# Residue replacements in a three-helix minibinder against a hydrogenase maturation protease

## The two sequences and the site

The target is a hydrogenase maturation protease from an unclassified member of the Planctomycetota; the sequence shown may be one domain of it. Enzymes of this family trim the large subunit of a hydrogenase during its maturation.

Target sequence: MASRVVIVGVGNPLARDEGLGPRAIAVLKRRGLPDGVKAIDAGTDLLAAIPDLEGAERAVLIDAVQAGCEAGTIHRLTLDELLRKAAGGSDWRSAHDLTVVAAVRLAEAAGTPLPPTVVFGVEPGEVGLGEGLTPAVEAALDELVETVLAEVGAAG

Starting binder, 82 residues: GLSREEIRALILFLLVQALRNYVDTAKDLGILSEEEIERKLKEVREKFESFKGDYDTPESVKSAIRFLRDMKDELIEDLRSN

Predicted complex (target, then binder):
Amino acid sequence: MASRVVIVGVGNPLARDEGLGPRAIAVLKRRGLPDGVKAIDAGTDLLAAIPDLEGAERAVLIDAVQAGCEAGTIHRLTLDELLRKAAGGSDWRSAHDLTVVAAVRLAEAAGTPLPPTVVFGVEPGEVGLGEGLTPAVEAALDELVETVLAEVGAAG
Amino acid sequence: GLSREEIRALILFLLVQALRNYVDTAKDLGILSEEEIERKLKEVREKFESFKGDYDTPESVKSAIRFLRDMKDELIEDLRSN
């Protein structure tokens, strides 16, 4: 039976705060998910999760995103807004923003376009060398997970 | 819709990004020698050259997506096993 909502974490756990997506997925799994909700660690881009998104009504994407705010700040935007920012040369800066755009386009070409998708982007403190989140991003993790659970439950 | 050429370019773009991430991570963590890195890059490039994607049907695009996923999983496993 296909999941109604799929939560996808994107990131690199070997690159400090770029590991936030995978880490959030691990926390969500430990807390338990509502019926019809699945959580996927997609690795470094959304493309890996495309097969799991077939038939889903909605998706939630979690990623580290620098938008000029303090580390740990949580941003919420729709996938449509992300695509417009990528096309418009905005201040939105993510290690994964171009790969997310590419994955969306490929999913469409594969005949499996993504369902309506909300993105939660968290401002990183450090990226690059090392495992583990910085304290500011670690501190934001509980709020992020609660916000994501509220998002998926609202349609519920 | 995207042309065959545009689809191929997106596939190649994603593969190159995965390889760059692999190299940067391996060097930043100091876990692989230059020789080990070059050997893995050669392996992946050879696998891509052997992959005969047409990029002209939804099924062929799904095959290319699976190929990319397999290559990314291999790169991540190489980093984690060292």

All that follows, structures and outcomes alike, is computed; none of it has been measured.

The site combines two helical stretches of the target with the loops beside them. One stretch runs from L47 to P51, and the other from L98 to A110. Their exposed side chains are largely small or greasy: L47, A48, I50, L98, A102, L106, A109 and A110. Polar character comes from T99, R105 and the loop residues N12, T44 and D45, while L129 and G130 lie on another loop at the edge.

The binder meets this surface with helices 1 and 3. From helix 1, I7, L10, I11, F13 and L14 pack along the target's longer helix, and L29 reaches target L14 and L129. From helix 3, V61, I65 and L68 cover A109, A110, L106 and L47. Polar contacts surround this greasy centre: binder N21 hydrogen-bonds to N12, K62 pairs with E54, and K72 pairs with D45. Helix 2 makes no listed contact with the target.

Each round below replaces one or two binder residues in the running best.

## D56→N

D56→N leaves the modelled interaction about as strong as before, so the starting design remains the running best. D56 sits in the loop before helix 3 and has no steady contact with the target, and neither does N56. The replacement removes a negative charge, but at a position this far from the partner the charge probably matters little.

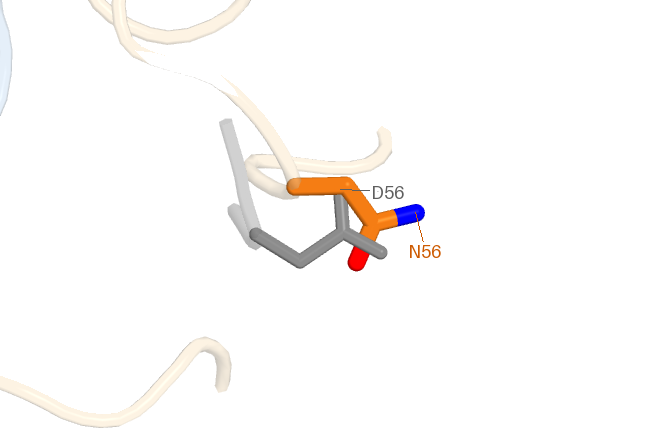
D56→N with the old side chain in gray and the new one in orange; target residues would be blue, but none is close enough to be drawn. Only one of the repeated predictions is pictured each time, with dashes for its possible hydrogen bonds; the text counts only contacts that most of the models share.

## F13→R with K52→I

F13→R and K52→I together underperform the running best in silico, and neither is kept. In helix 1, F13 packs on target L98, T99 and A102; R13 has no steady contact there. K52, in a loop, touches nothing on the target before or after. Contacts from I11, T25 and L79 also disappear. A charged side chain is probably a poor substitute for an aromatic ring on this mostly nonpolar patch, although the pair does not isolate its effect.

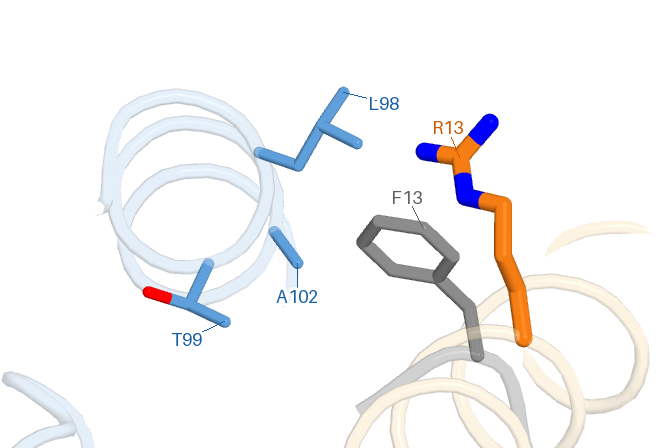
F13→R, with target residues L98, T99 and A102.

## F48→Y

With F48→Y, predicted affinity increases, and Y48 enters the running best. The residue lies in helix 2 and has no steady target contact in either form. Elsewhere, V61 gains L106, and the K72 side chain exchanges its hydrogen bond to T44 for one to the backbone of A42, while I65 loses L47 and L79 loses target L14. These mixed shifts do not explain the gain. Tyrosine adds a hydroxyl to the ring, but what that does for the complex remains open.

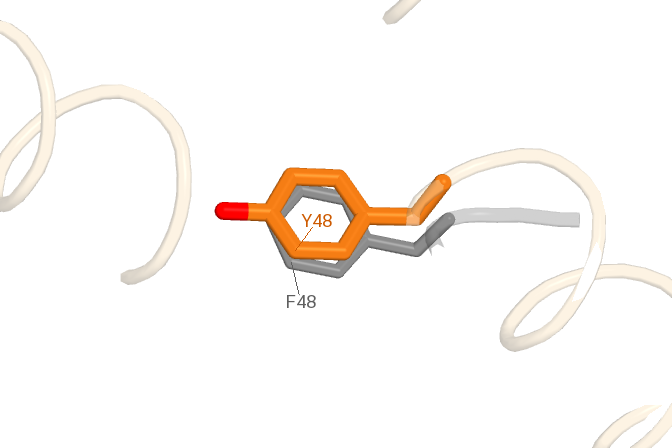
F48→Y, where no target residue is close enough to be drawn.

## L2→Q with R69→K

The predicted effect of L2→Q with R69→K is close to nil, and the running best stands. L2, in the loop leading into helix 1, packs on target R105; Q2 keeps that packing and adds a side-chain hydrogen bond to the R105 backbone. In helix 3, K69 packs on A48 just as R69 does, and both carry a positive charge. I65 regains L47. The added hydrogen bond brings no visible advantage, though two changes made together could mask opposing effects.

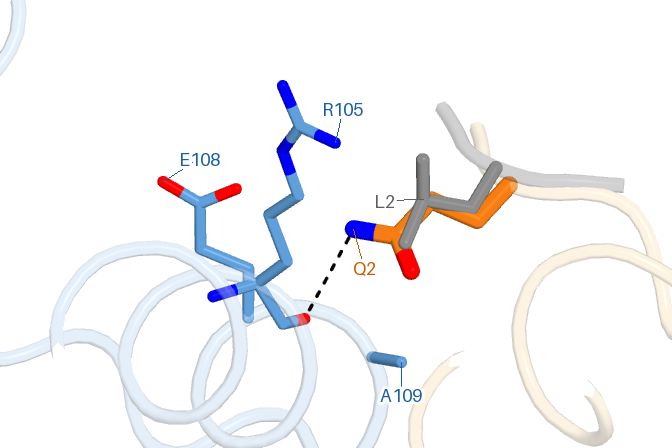
L2→Q, with target residues R105, E108 and A109.

## D28→Y

D28→Y outperforms the running best in silico and is carried forward alongside Y48. Near the end of helix 1, D28 packs on target L129 at the edge of the site. Y28 keeps L129 and extends to G130. A likely reason for the gain is that a large aromatic side chain covers more of this loop than a short, charged one can.

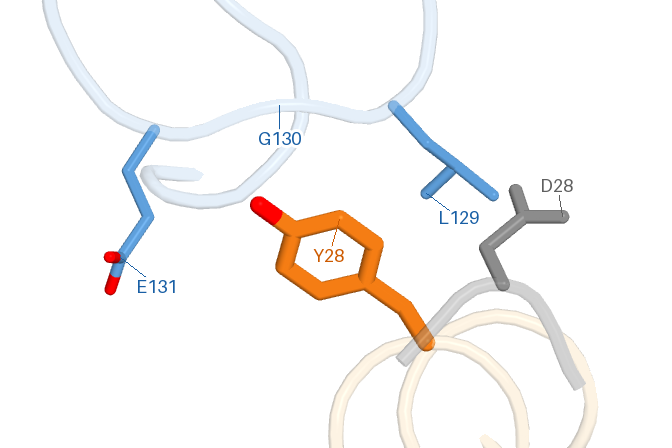
D28→Y, with target residues L129, G130 and E131.

## Y28→H with R69→E

Predicted affinity barely moves with Y28→H and R69→E, so Y28 and R69 stay. H28 still packs on L129 but loses G130. E69 keeps its contact with A48, loses P51, and places a negative charge close to the target's D45. Two like charges near each other would be expected to cost something, yet no clear penalty appears. I65 also loses I50, and K72 its hydrogen bond to the A42 backbone; these losses do not register in the outcome either.

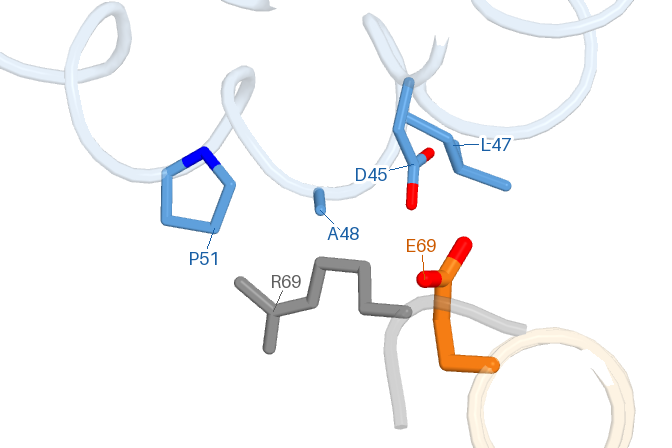
R69→E, with target residues D45, L47, A48 and P51.

## Q17→T with V61→W

Q17→T and V61→W together have a strongly negative predicted effect, and both are dropped. In the running best, helix 1 residue Q17 packs on T99, while V61 in helix 3 lies against L106, A109 and A110. With the pair in place, the complex is no longer modelled with confidence, so no new contacts can be read. The bulk of tryptophan may be too much beside these close-packed residues, but Q17→T cannot be cleared of blame.

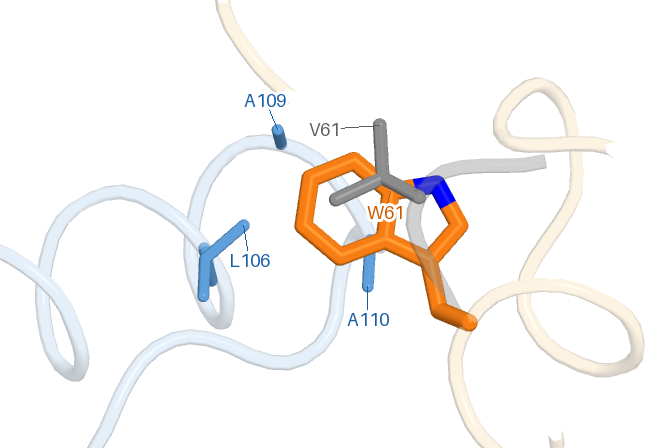
V61→W, with target residues L106, A109 and A110.

## I65→V with L68→F

The modelled interaction gets weaker with I65→V and L68→F, and the running best is unchanged. Both residues are in helix 3. I65 packs on I50 and L106, and the smaller V65 retains only L106. L68 packs on L47, which F68 hardly reaches. L14, Q17 and A18 in helix 1 pick up new contacts, including one from the Q17 backbone to T44, but they do not make up the difference. Reduced greasy contact on the target's shorter helix plausibly accounts for the loss, shared between the two in unknown proportion.

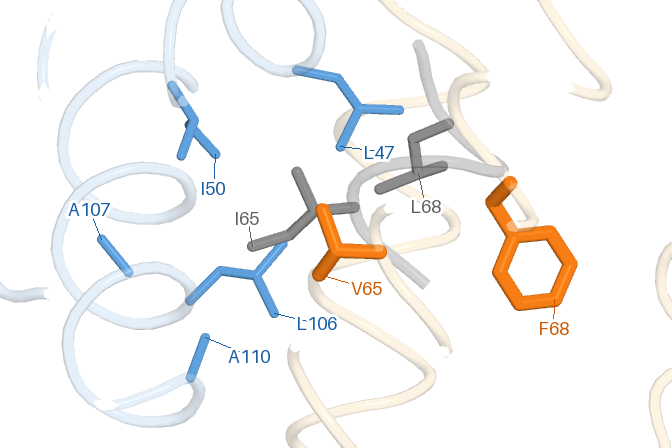
I65→V and L68→F, with target residues L47, I50, L106, A107 and A110.

## K72→H

K72→H performs about as well as the running best in silico, and K72 is retained. Toward the end of helix 3, the lysine makes a salt bridge with D45 and a hydrogen bond to the A42 backbone. H72 gives up both and packs on A48 instead, while R66 gains P51. The new packing may offset the lost polar contacts; in any case, this salt bridge does not look indispensable.

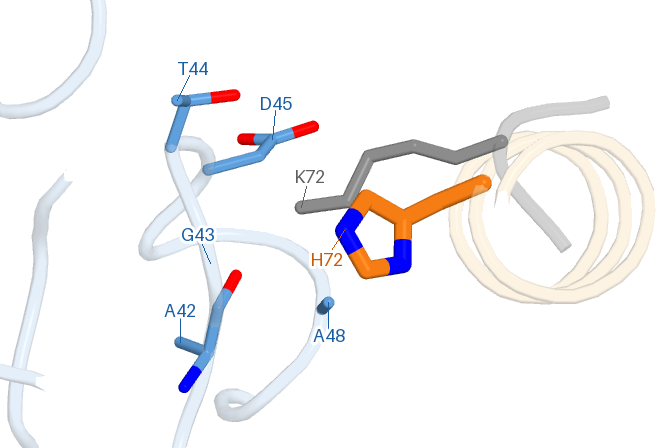
K72→H, with target residues A42, G43, T44, D45 and A48.

## I7→F with K72→M

Predicted affinity falls steeply with I7→F and K72→M, and neither is adopted. I7, early in helix 1, packs on A109, and K72 holds D45 and the A42 backbone. The replacements leave no reliably modelled interface to compare. Methionine cannot form the salt bridge, but losing that bridge alone is a weak explanation, since H72 also lacks it. The larger ring at position 7 may contribute; the pair does not settle the matter.

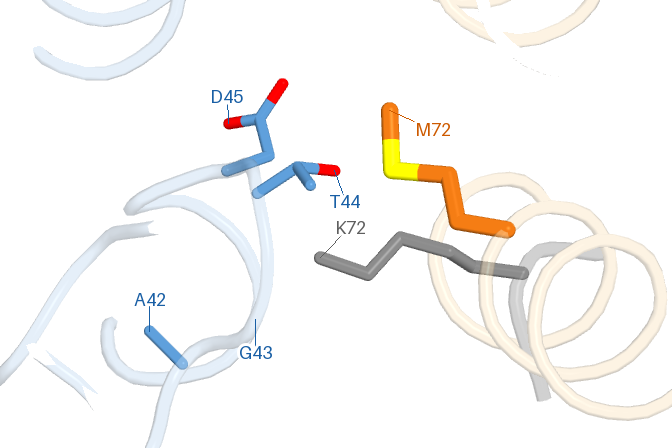
K72→M, with target residues A42, G43, T44 and D45.

## F13→W with L29→S

F13→W and L29→S underperform by a wide margin in silico, leaving the running best as it was. W13 still packs on L98, T99 and A102, exactly as F13 does. Farther along helix 1, S29 loses the steady contact that L29 has with target L14. L10, L14 and Q17 each lose a contact as well. The larger ring may disturb its neighbours, and the small polar serine gives up greasy packing; the two causes cannot be separated here.

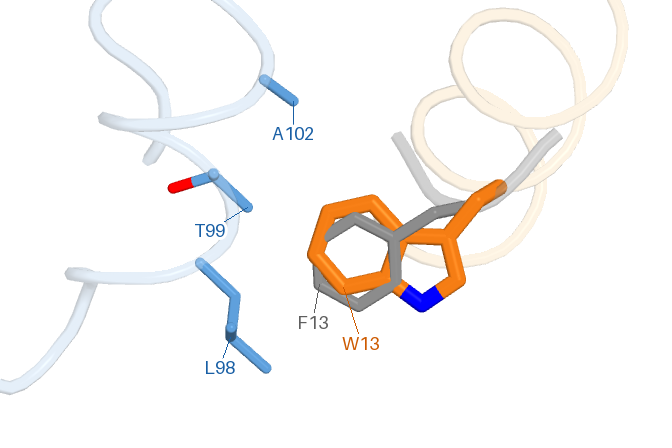
F13→W, with target residues L98, T99 and A102.

## K62→A

K62→A makes little difference to the modelled interaction, and K62 remains. In helix 3, the lysine forms a salt bridge with target E54; A62 cannot, and only grazes A110. I65 also loses I50. The near-neutral outcome suggests that this charge pair adds little to the predicted binding.

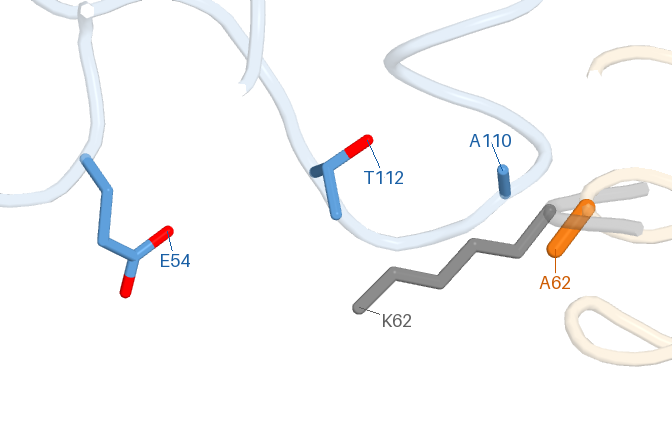
K62→A, with target residues E54, A110 and T112.

## D56→N with K72→I

The predicted effect of D56→N with K72→I is negative, and both are left out. N56 again has no steady target contact. I72 packs on D45 but lacks the salt bridge and the hydrogen bond to the A42 backbone. Since D56→N is near neutral by itself in the starting design, suspicion falls on I72, where a greasy side chain now faces an acidic residue.

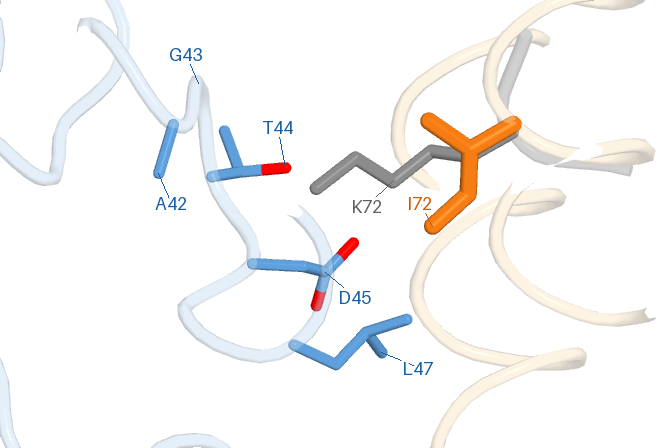
K72→I, with target residues A42, G43, T44, D45 and L47.

## L10→V

L10→V alone makes the modelled interaction far weaker, so L10 stays. This helix 1 residue packs on A102, R105 and L106. V10 keeps A102 and L106 but loses R105. The shorter side chain probably fills the space against the target's long helix less well, though the size of the drop exceeds what one lost contact would suggest.

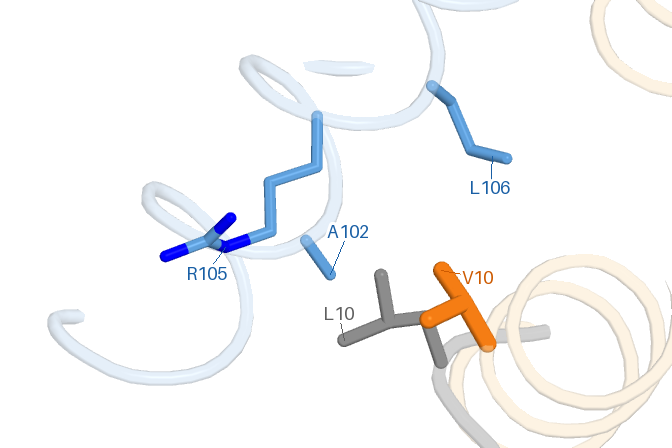
L10→V, with target residues A102, R105 and L106.

## L68→A

With L68→A, predicted affinity decreases, and L68 is kept. The leucine in helix 3 packs on target L47, which the much smaller A68 scarcely reaches; V61 also loses L106. Lost greasy bulk is the likely reason, and here no second replacement clouds the reading.

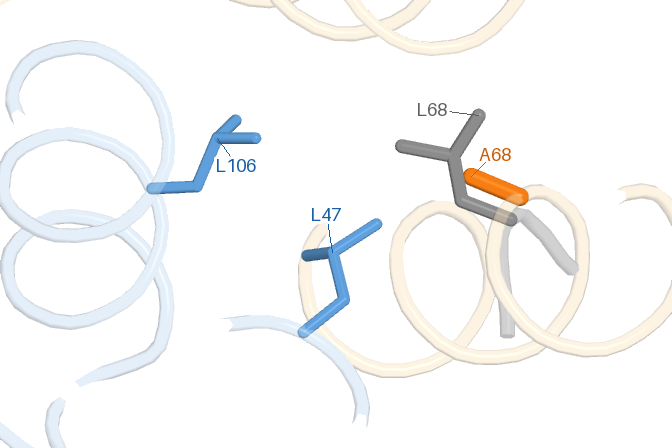
L68→A, with target residues L47 and L106.

## V61→E with R69→M

V61→E and R69→M together severely weaken the modelled interaction, and the running best holds. V61 packs on L106, A109 and A110, while R69 packs on A48 and P51. After the change, the model offers no dependable placement for either new side chain. A negative charge in V61's greasy surroundings is a plausible cause, but R69→M may share it.

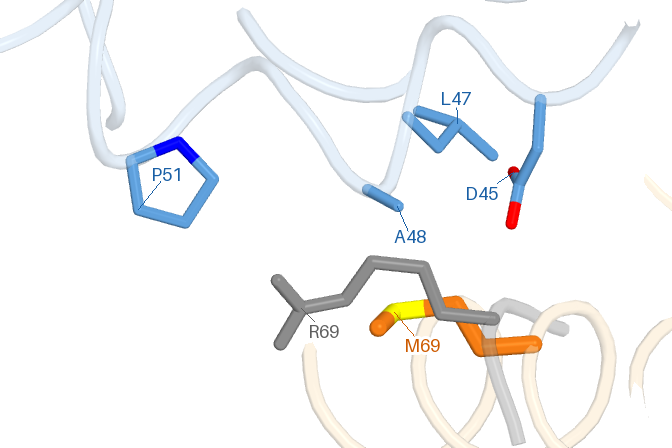
R69→M, with target residues D45, L47, A48 and P51.

## F13→Y with D24→L

F13→Y and D24→L underperform the running best in silico and are not carried forward. Y13 keeps L98 and T99 but loses A102. Farther along helix 1, residue 24 only brushes L129, whether aspartate or leucine. Contacts from L10, I65 and R69 are lost too. The added hydroxyl may suit this nonpolar patch poorly, with D24→L as a possible contributor.

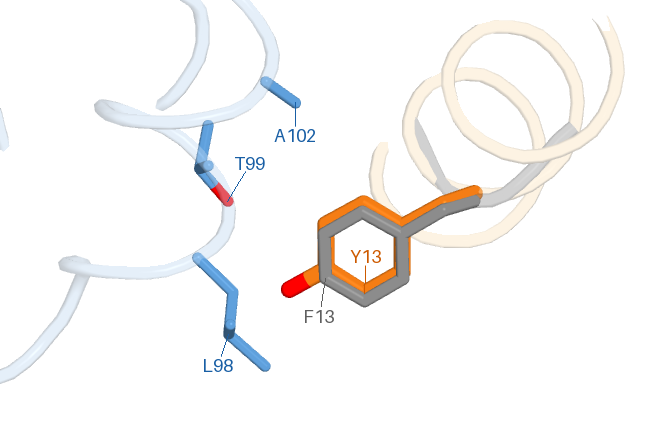
F13→Y, with target residues L98, T99 and A102.

## N21→V with S63→D

N21→V with S63→D outperforms the running best in silico, and both replacements are adopted. In helix 1, N21 hydrogen-bonds to target T44 in the running best; V21 packs on T44 instead. S63, in helix 3, has no steady target contact, and D63 has none either. K62 loses its salt bridge with E54. Packing may serve at least as well as the hydrogen bond at position 21, but the gain belongs to the pair and cannot be assigned to V21 alone.

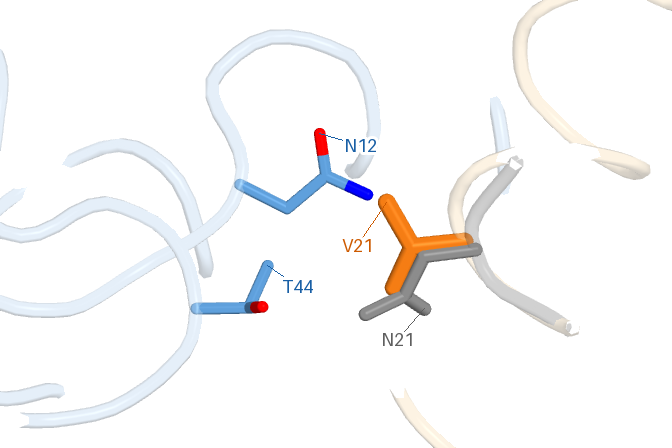
N21→V, with target residues N12 and T44.

## The final design

The overall best carries F48→Y, D28→Y, N21→V and S63→D, and its predicted affinity is far above that of the starting design. Its interface is modelled with confidence.

Final binder: GLSREEIRALILFLLVQALRVYVDTAKYLGILSEEEIERKLKEVREKYESFKGDYDTPESVKDAIRFLRDMKDELIEDLRSN

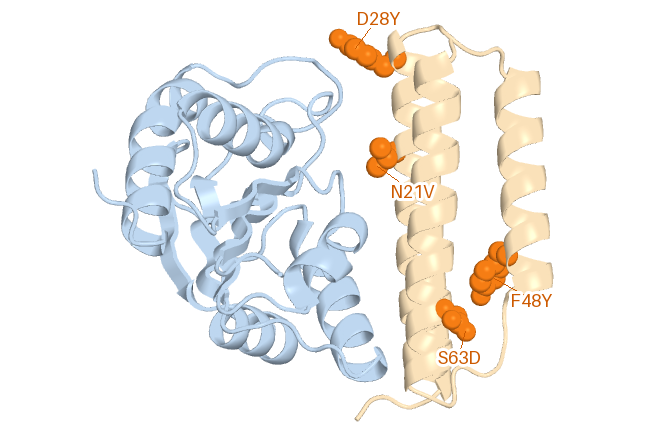
The whole final complex, with the target in pale blue, the binder in pale orange, and the side chains that differ from the start as orange spheres.

## What this target wants from a binder

The predictions favor a greasy core on two binder helices, fitted closely to the target. L10 is the clearest case in helix 1: even valine costs a great deal. L68 in helix 3 needs its bulk against target L47, since alanine alone weakens the complex. Phenylalanine looks best at position 13, where arginine, tryptophan and tyrosine all fall in losing pairs. V61 likewise appears to need a modest nonpolar side chain, as tryptophan and glutamate both accompany severe losses, though never alone.

At the edges, the predictions favor reach over charge at position 28, where tyrosine covers L129 and G130. Valine at 21 is promising against T44, with credit shared with D63. Position 72 tolerates lysine or histidine near D45; methionine and isoleucine appear only in losing pairs and are best avoided. The K62 salt bridge seems dispensable. At 69, lysine and glutamate sit in near-neutral pairs, so no firm preference emerges.

Finally, Y48 improves the prediction without touching the target, a reminder that the listed contacts do not explain everything.